The target is the UPF0102 protein CWE09_08015 from Aliidiomarina, or possibly one domain of it. Its binding site is a surface of strands and loops, where aromatic and aliphatic side chains lie among acidic residues and exposed backbone groups.

Target sequence: MNTRSTGTFYENKAESYLCRQGLTLVERNFRLSGGEIDLIMRDQEFWVFVEVKYRADSSTEHPLGQIRHTQLSRIKRSAKVYLYSKGLSEYLTPCRFDVVAITAYPADIIWLPNAF

Starting sequence of the 90-residue minibinder: MSEQIASDFSTFARAASGNPKLYEEFKRLAKRALKVAEKLSEKDQEAVARYLAAMARMVKRKGLSDEQLEFIADSIENMVDALEEEARRQ

In silico complex, binder last:
């Protein structure tokens, strides 16, 4: 499985996991110049913007430590654009930013709601 | 409407009670939010109330860390800033 296929595979795993938790998928891989959101989901009234992280094993740092601050800023900026495109107020629309970290060995999925 | 807003901020402050800085931040935001809400249309007051209720429900259902609560406070502050700016233009 190549690097691109690996990323898609883990994004699909994260989506399936979150759907089992009661969230509903809205969109995959929302792209802008300068930013991308892996998954956009709904949890009741919340718009949930999800960053999916993959790591080969659990020997590395906490999952949030693997996300650079510039990446987080880009995700937040992309979410504002997305909400605007839906005619939604970025200030009055309940939204949150979640992380799903998937570890291959040992196999594990960690969901960090409202992680950033 | 203002009773519900105050109640939701009480929820935030209780969740932050172990962190005095964050606790006081939520109390300060409550004062600002209640004041700006008086200047809003009925439709916008309802939108603010729905927004805060959604945040309060999330806080009640989950054991959030101080860092996660800080992100909630930042989001609420951004809302209040925007509403205060809008109110000055009217």
């Amino acid at each position: 499985m190549n690097t691109r296929s690996t990323g898609t595979f883990y994004e699909n795993k994260a989506e399936s996991y979150l759907c089992r938790q009661g969230l509903t998928l809205v969109e995959r891989n929302f792209r802008l110049s300068g930013g991308e959101i892996d998954l956009i989901m709904r949890d009741q009234e919340f718009w949930v913007f999800v960053e999916v992280k993959y790591r080969a094993d659990s020997s590395t740092e906490h999952p949030l430590g693997q996300i650079r601050h510039t990446q987080l800023s880009r995700i937040k900026r992309s979410a504002k654009v997305y909400l605007y495109s839906k005619g939604l107020s970025e200030y009055l629309t309940p939204c949150r930013f979640d992380v799903v970290a998937i570890t291959a060995y040992p196999a594990d999925i960690i969901w960090l709601p409202n992680a950033f | 409407m203002s009773e519900q807003i105050a109640s939701d901020f009480s929820t935030f402050a209780r969740a932050a009670s172990g962190n005095p800085k964050l606790y006081e931040e939520f109390k300060r935001l409550a004062k600002r939010a209640l004041k700006v809400a008086e200047k809003l249309s009925e439709k916008d007051q309802e939108a603010v109330a729905r927004y805060l209720a959604a945040m309060a429900r999330m806080v009640k259902r989950k054991g959030l860390s101080d860092e996660q609560l800080e992100f909630i406070a930042d989001s609420i502050e951004n809302m209040v800033d925007a509403l205060e700016e809008e109110a000055r233009r009217q």

The binder meets the site with helices 3 and 4. Its A47, Y51, M79 and A82 gather around the target loop running from E90 to P94. Its A54, M55, R57 and M58 cover the region of target E45 and F46, while its Q68 and F71 meet the target's C-terminal tail, P113 to F116. All structures and changes in binding described here come from computation, not experiment. Each design is compared with the parent sequence, the best one found up to that point.

The first design, Y51K, scores above the starting sequence. On helix 3, the tyrosine rests against target L92, T93 and P94. Lysine keeps those contacts, reaches Y91, and hydrogen-bonds to the backbone of E90 and Y91. It probably suits this loop because its methylene chain supplies nonpolar surface while its amino group can donate to exposed carbonyls. K51 is carried forward.

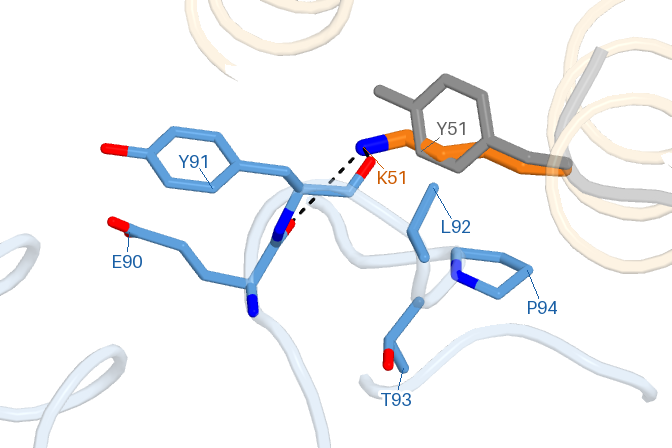
Y51K beside target residues E90 to P94, with the old side chain gray, the new one orange and the target's residues blue. The close-ups each come from a single predicted structure, whose polar contacts are dashed; the description keeps to bonds found in a majority of the models.

M55H brings a predicted gain and joins the parent sequence. Methionine and histidine both lie against target F46 from helix 3. A flat imidazole ring may fit the phenyl ring better than a flexible thioether does, but the contacts themselves do not explain the difference.

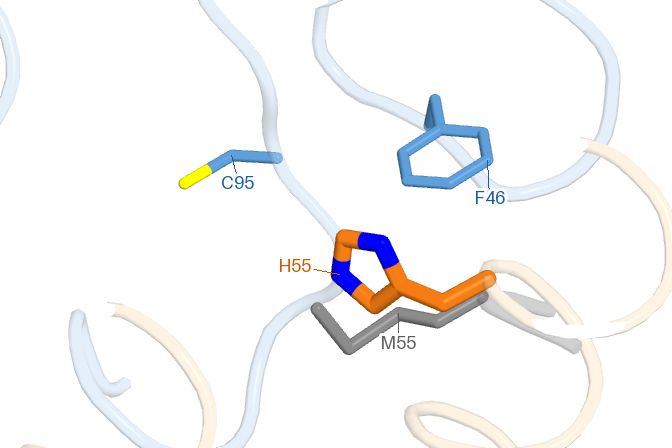
M55H with target F46 and C95.

A47V+R57K+A82I is predicted to be severely damaging. In the parent sequence, A47 and A82 sit against target L92 and Y91 respectively, and R57 starts out in a salt bridge with target E45. The variant cannot be placed reliably on the target, so its contacts are unknown. Branched side chains might crowd the loop or weaken the binder's helices, and lysine has less reach than arginine, but no single edit can be blamed. None is kept.

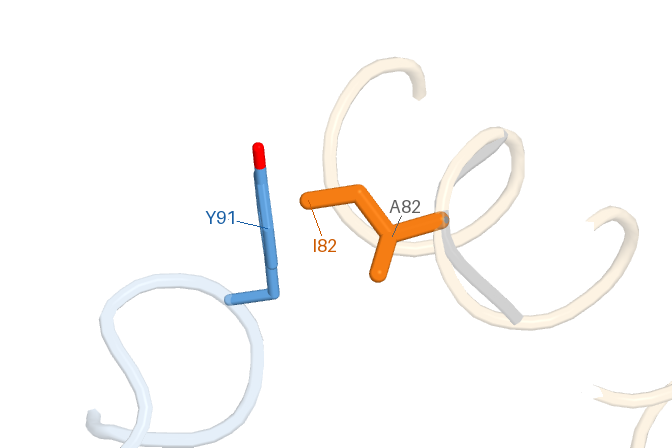
A82I near target Y91, with the variant laid onto the earlier design's pose.

A47S+F71Y scores level with the parent sequence, which stays as it is. Serine still touches target L92, and tyrosine covers target A115 and F116 as phenylalanine does. Each edit adds a hydroxyl that finds no hydrogen-bond partner on the target, which may be why little changes.

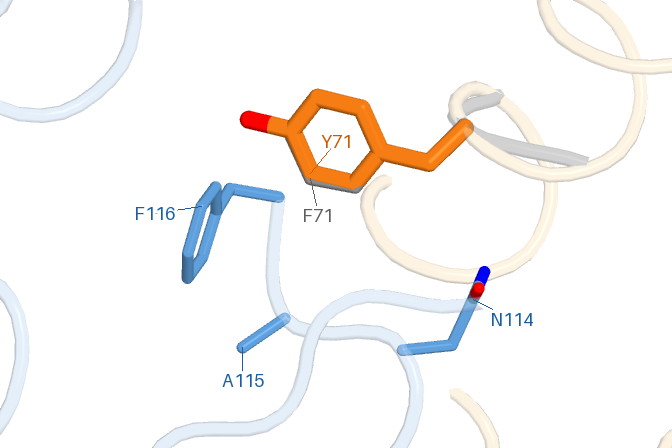
F71Y beside target N114, A115 and F116.

With F71N+S75R, the modelled interface improves. On helix 4, N71 replaces a nonpolar ring with an amide that hydrogen-bonds to the backbone of target N114 and A115 while still touching F116. S75 has no lasting contact, whereas the much longer arginine lies along target C95 and F97 and hydrogen-bonds to N114 and the F116 backbone. The bond from binder K51 to the target E90 backbone, which comes and goes between models, is also regained. The tail appears to reward polar partners, though this design cannot divide the credit. Both edits are retained.

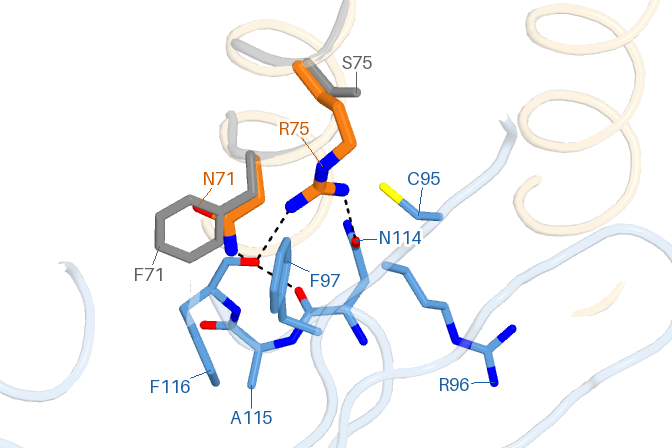
F71N+S75R among target C95 to F97 and N114 to F116.

N71V is predicted to be tolerated, with no advantage, so N71 remains. Valine keeps the contact with target F116 but gives up the backbone hydrogen bonds, and binder R75 shifts from target C95 to R96. The asparagine's bonds thus seem dispensable, perhaps because they only replace bonds to water. This suggests that the preceding gain owes more to R75, or to removal of the bulky phenylalanine.

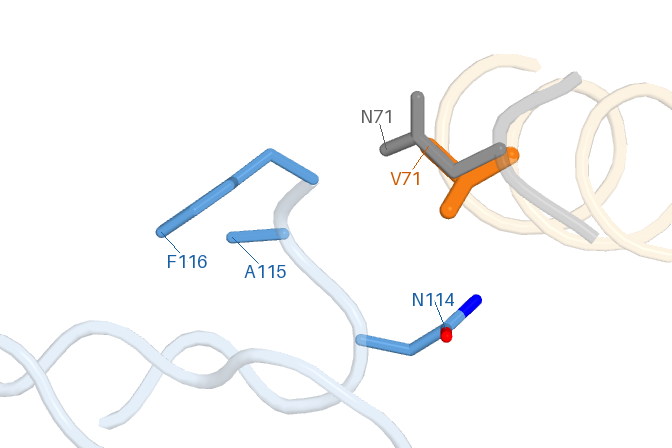
N71V with target N114, A115 and F116.

R50V is expected neither to help nor to hurt. The helix 3 arginine only grazes target P94, while valine settles against target E45, and binder K51 loses its bond to the target E90 backbone. Position 50 behaves like a rim position, where a charge can be removed at little cost. The edit is not adopted.

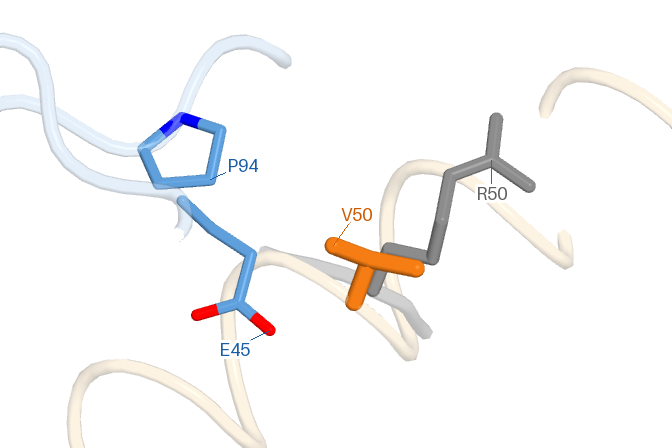
R50V near target E45 and P94.

K51R+R75I+L83A scores far below the parent sequence and is discarded. No dependable model of the complex emerges, so only the former contacts can be examined. K51 bonds to the target loop, R75 bonds to the tail, and L83 leans on target L92. Isoleucine cannot make arginine's side-chain hydrogen bonds, alanine offers less surface than leucine, and a broad guanidinium may not fit where lysine's tip does. Disturbing loop and tail together plausibly accounts for the loss.

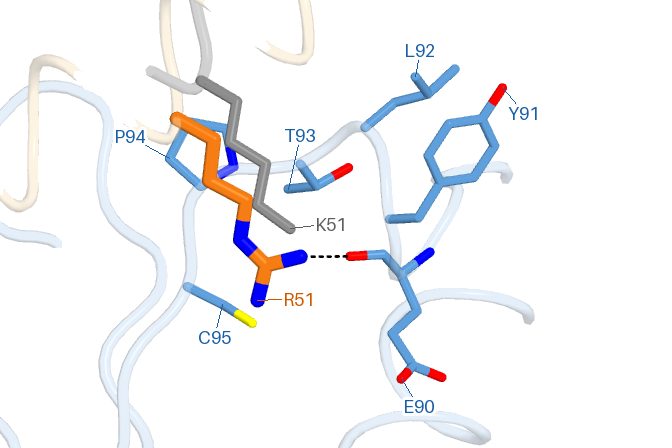
K51R beside target residues E90 to C95.

R61H+R75F gives a large predicted loss and is also set aside. R61, in a binder loop, only brushes target D43 and Q44, and histidine makes no steady contact. F75 retains target C95 but loses F97 and the hydrogen bonds to N114 and F116, while binder M79 parts from target L92. Position 75 is the likelier cause, since it gives up far more, although the edits are not tested separately.

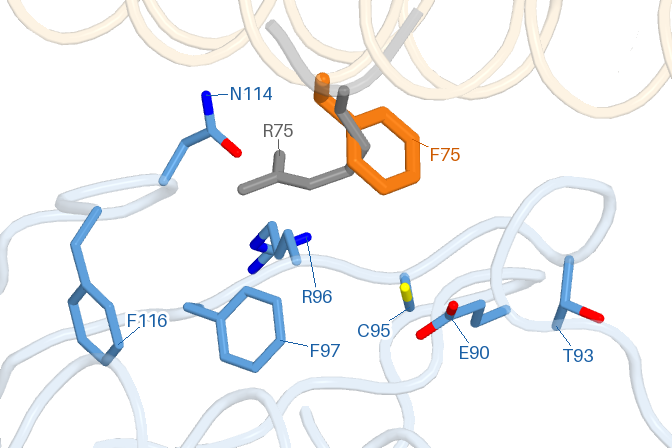
R75F with target residues including C95, F97, N114 and F116.

Under D44E+M79R+A82S, the modelled interface deteriorates sharply. In the parent sequence, D44 is at the fringe of target L92, M79 covers Y91 and L92, and A82 meets Y91. The variant's position on the target is too uncertain to assign contacts. One reasonable inference is that this nonpolar patch accepts a charge and a hydroxyl poorly, because both are costly to strip of water. The edits are dropped.

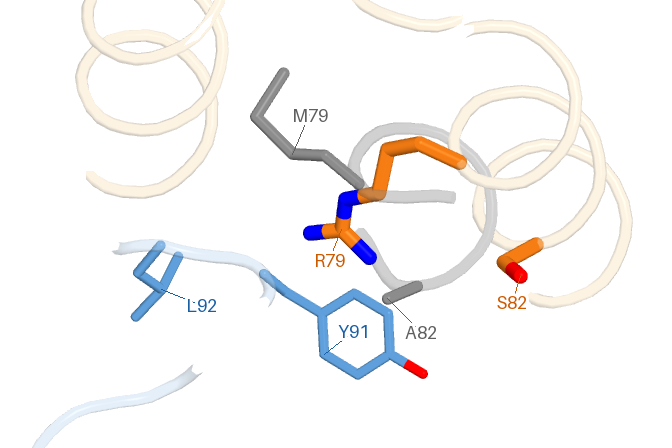
M79R+A82S beside target Y91 and L92.

M58L+I72S+A82Y is predicted to be advantageous and becomes the parent sequence. L58 keeps methionine's contacts with target F46, R96 and N114, using a less flexible side chain. S72 turns a glancing contact with target N114 into a hydrogen bond, and Y82 offers target Y91 a ring in place of a methyl group. Helix 3 adjusts as well: R50 meets target E45 and R57 bonds to target Q44, while A54 leaves E45 and K51 loses its E90 bond and its packing against Y91. Any of the edits could contribute to the gain.

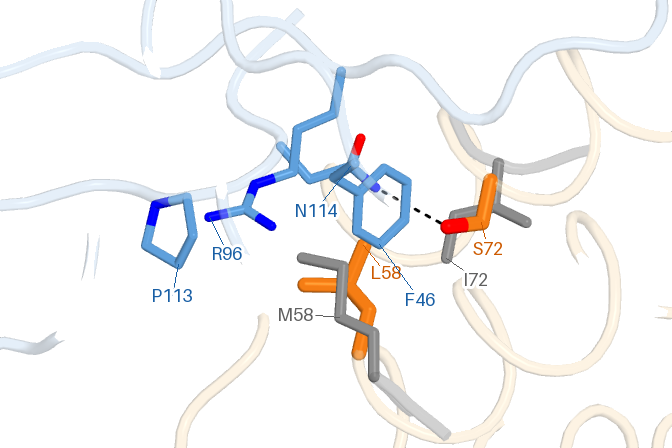
M58L+I72S with target F46, R96, P113 and N114.

R61Y+L83I leaves predicted binding about the same and is not kept. By now binder R61 rests on target W111, and tyrosine holds that contact while adding P113 and a hydrogen bond to D43. Binder K51 and Y82 also gain contacts with the target loop. However, I83 scarcely reaches target L92, and binder M79 loses it, so gains and losses may cancel.

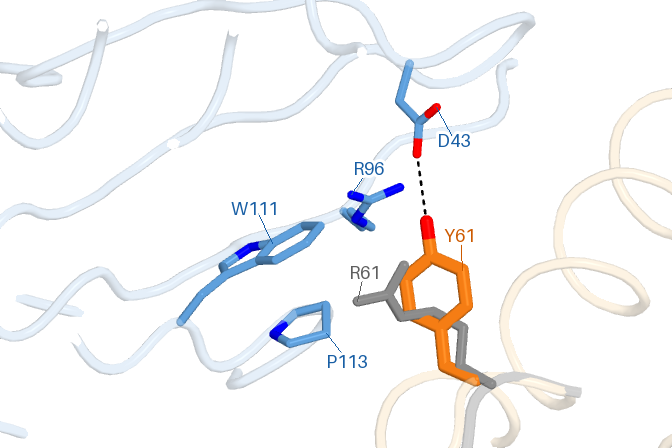
R61Y among target D43, R96, W111 and P113.

R50H scores on a par with the parent sequence. Histidine keeps target E45 and adds P94, while binder A54 returns to E45 and binder R57 forms a salt bridge with it. The extra contacts bring no evident benefit, possibly because they lie near solvent. As with valine, position 50 seems permissive, and R50 stays.

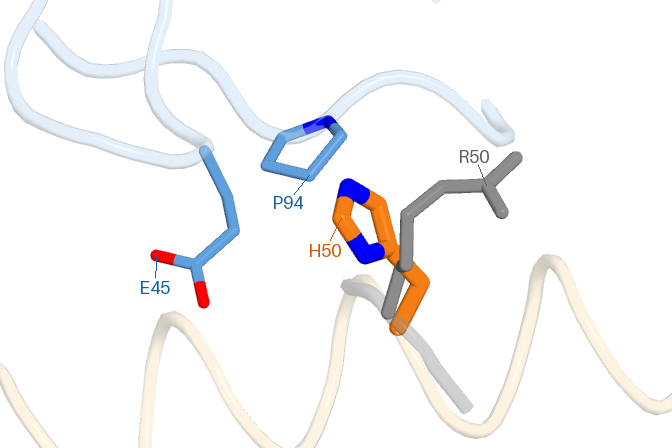
R50H near target E45 and P94.

L83F is predicted to be neutral, and leucine is retained. Both side chains reach from helix 4 to target L92, and the ring finds no further partner. Leucine apparently supplies as much nonpolar surface as this spot can use.

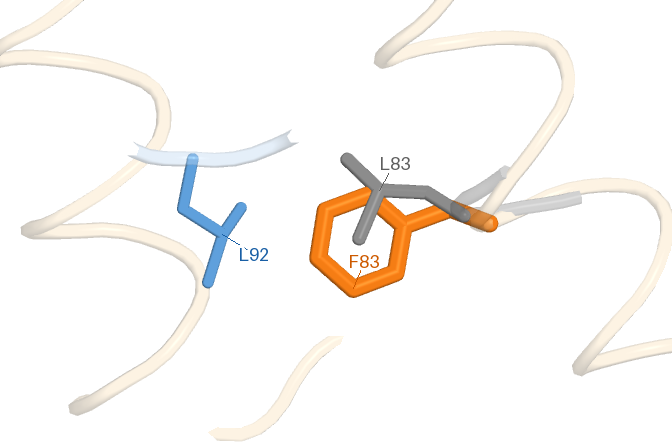
L83F beside target L92.

A54Q+N78Y+L83M yields neither a predicted gain nor a loss. Q54 preserves alanine's contacts with target F46 and P94, and also touches E45 and bonds to its backbone. Where N78 just skims target Y91, tyrosine lies against E90 and Y91 and hydrogen-bonds to E90. M83 takes over leucine's contact with target L92. The new bonds may only repay the cost of ordering and desolvating larger side chains. The parent sequence is unchanged.

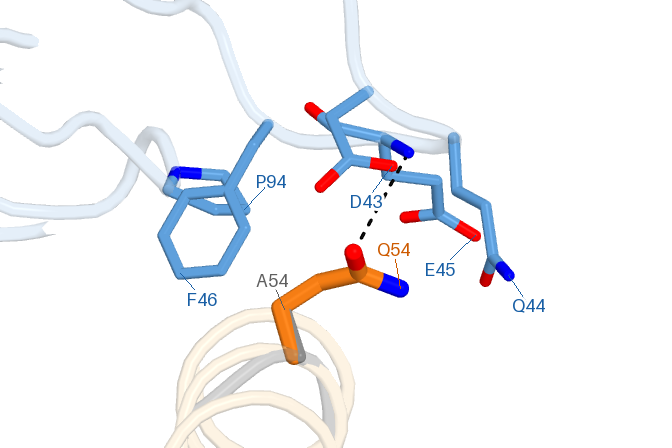
A54Q with target D43 to F46 and P94.

Q68F+R75L is expected to hurt greatly and is rejected. F68 touches target P113 and N114 and keeps its main-chain bond to N114, but loses glutamine's bond to the P113 backbone. L75 removes a positive charge close to target K76, yet it gives up F97 and the bonds to N114 and F116, leaving only faint contact with C95 and N114. Binder K51 gains loop contacts, while R50 and R57 let go of target E45 and Q44. Both edits remove hydrogen bonds to the tail, the likeliest reason for the result.

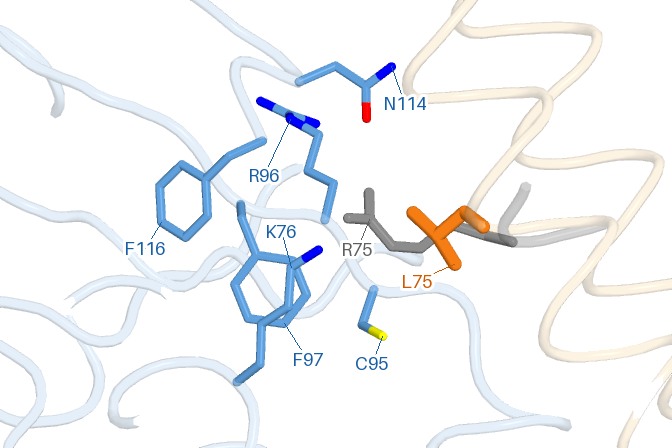
R75L with target residues including K76, C95, F97, N114 and F116.

The best design overall is Y51K+M55H+M58L+F71N+I72S+S75R+A82Y. It scores far above the starting sequence, and its interface is predicted with confidence.

Final sequence: MSEQIASDFSTFARAASGNPKLYEEFKRLAKRALKVAEKLSEKDQEAVARKLAAHARLVKRKGLSDEQLENSADRIENMVDYLEEEARRQ

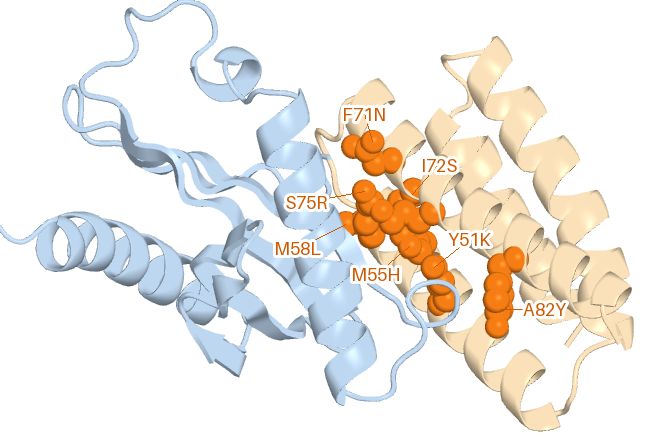
The whole final complex, with the target pale blue, the binder pale orange and the side chains that differ from the start as orange spheres.

The predictions favor a binder that hydrogen-bonds to the target's exposed backbone while covering the nonpolar side chains beside it. At the target's tail, this means polar groups on helix 4: glutamine at 68, serine at 72 and a long arginine at 75 that also reaches target F97. Position 71 accepts either asparagine or valine. At the target's E90 to P94 loop, they favor lysine at binder position 51, with nonpolar cover for target Y91 and L92 from binder M79, Y82 and a leucine or similarly hydrophobic residue at 83. Over target F46, they favor histidine at 55, accompanied by A54 and L58. Binder position 50 is permissive, and designs that add hydrogen bonds from 54, 61 or 78 show no net predicted benefit.

The clearest thing to avoid is a hydrophobic replacement for binder R75, since every design carrying one scores far lower, although always alongside other edits. The predictions also disfavor the combination that puts a charge at 79 and a hydroxyl at 82, facing target Y91 and L92, and the one that joins branched side chains at 47 and 82 with lysine at 57.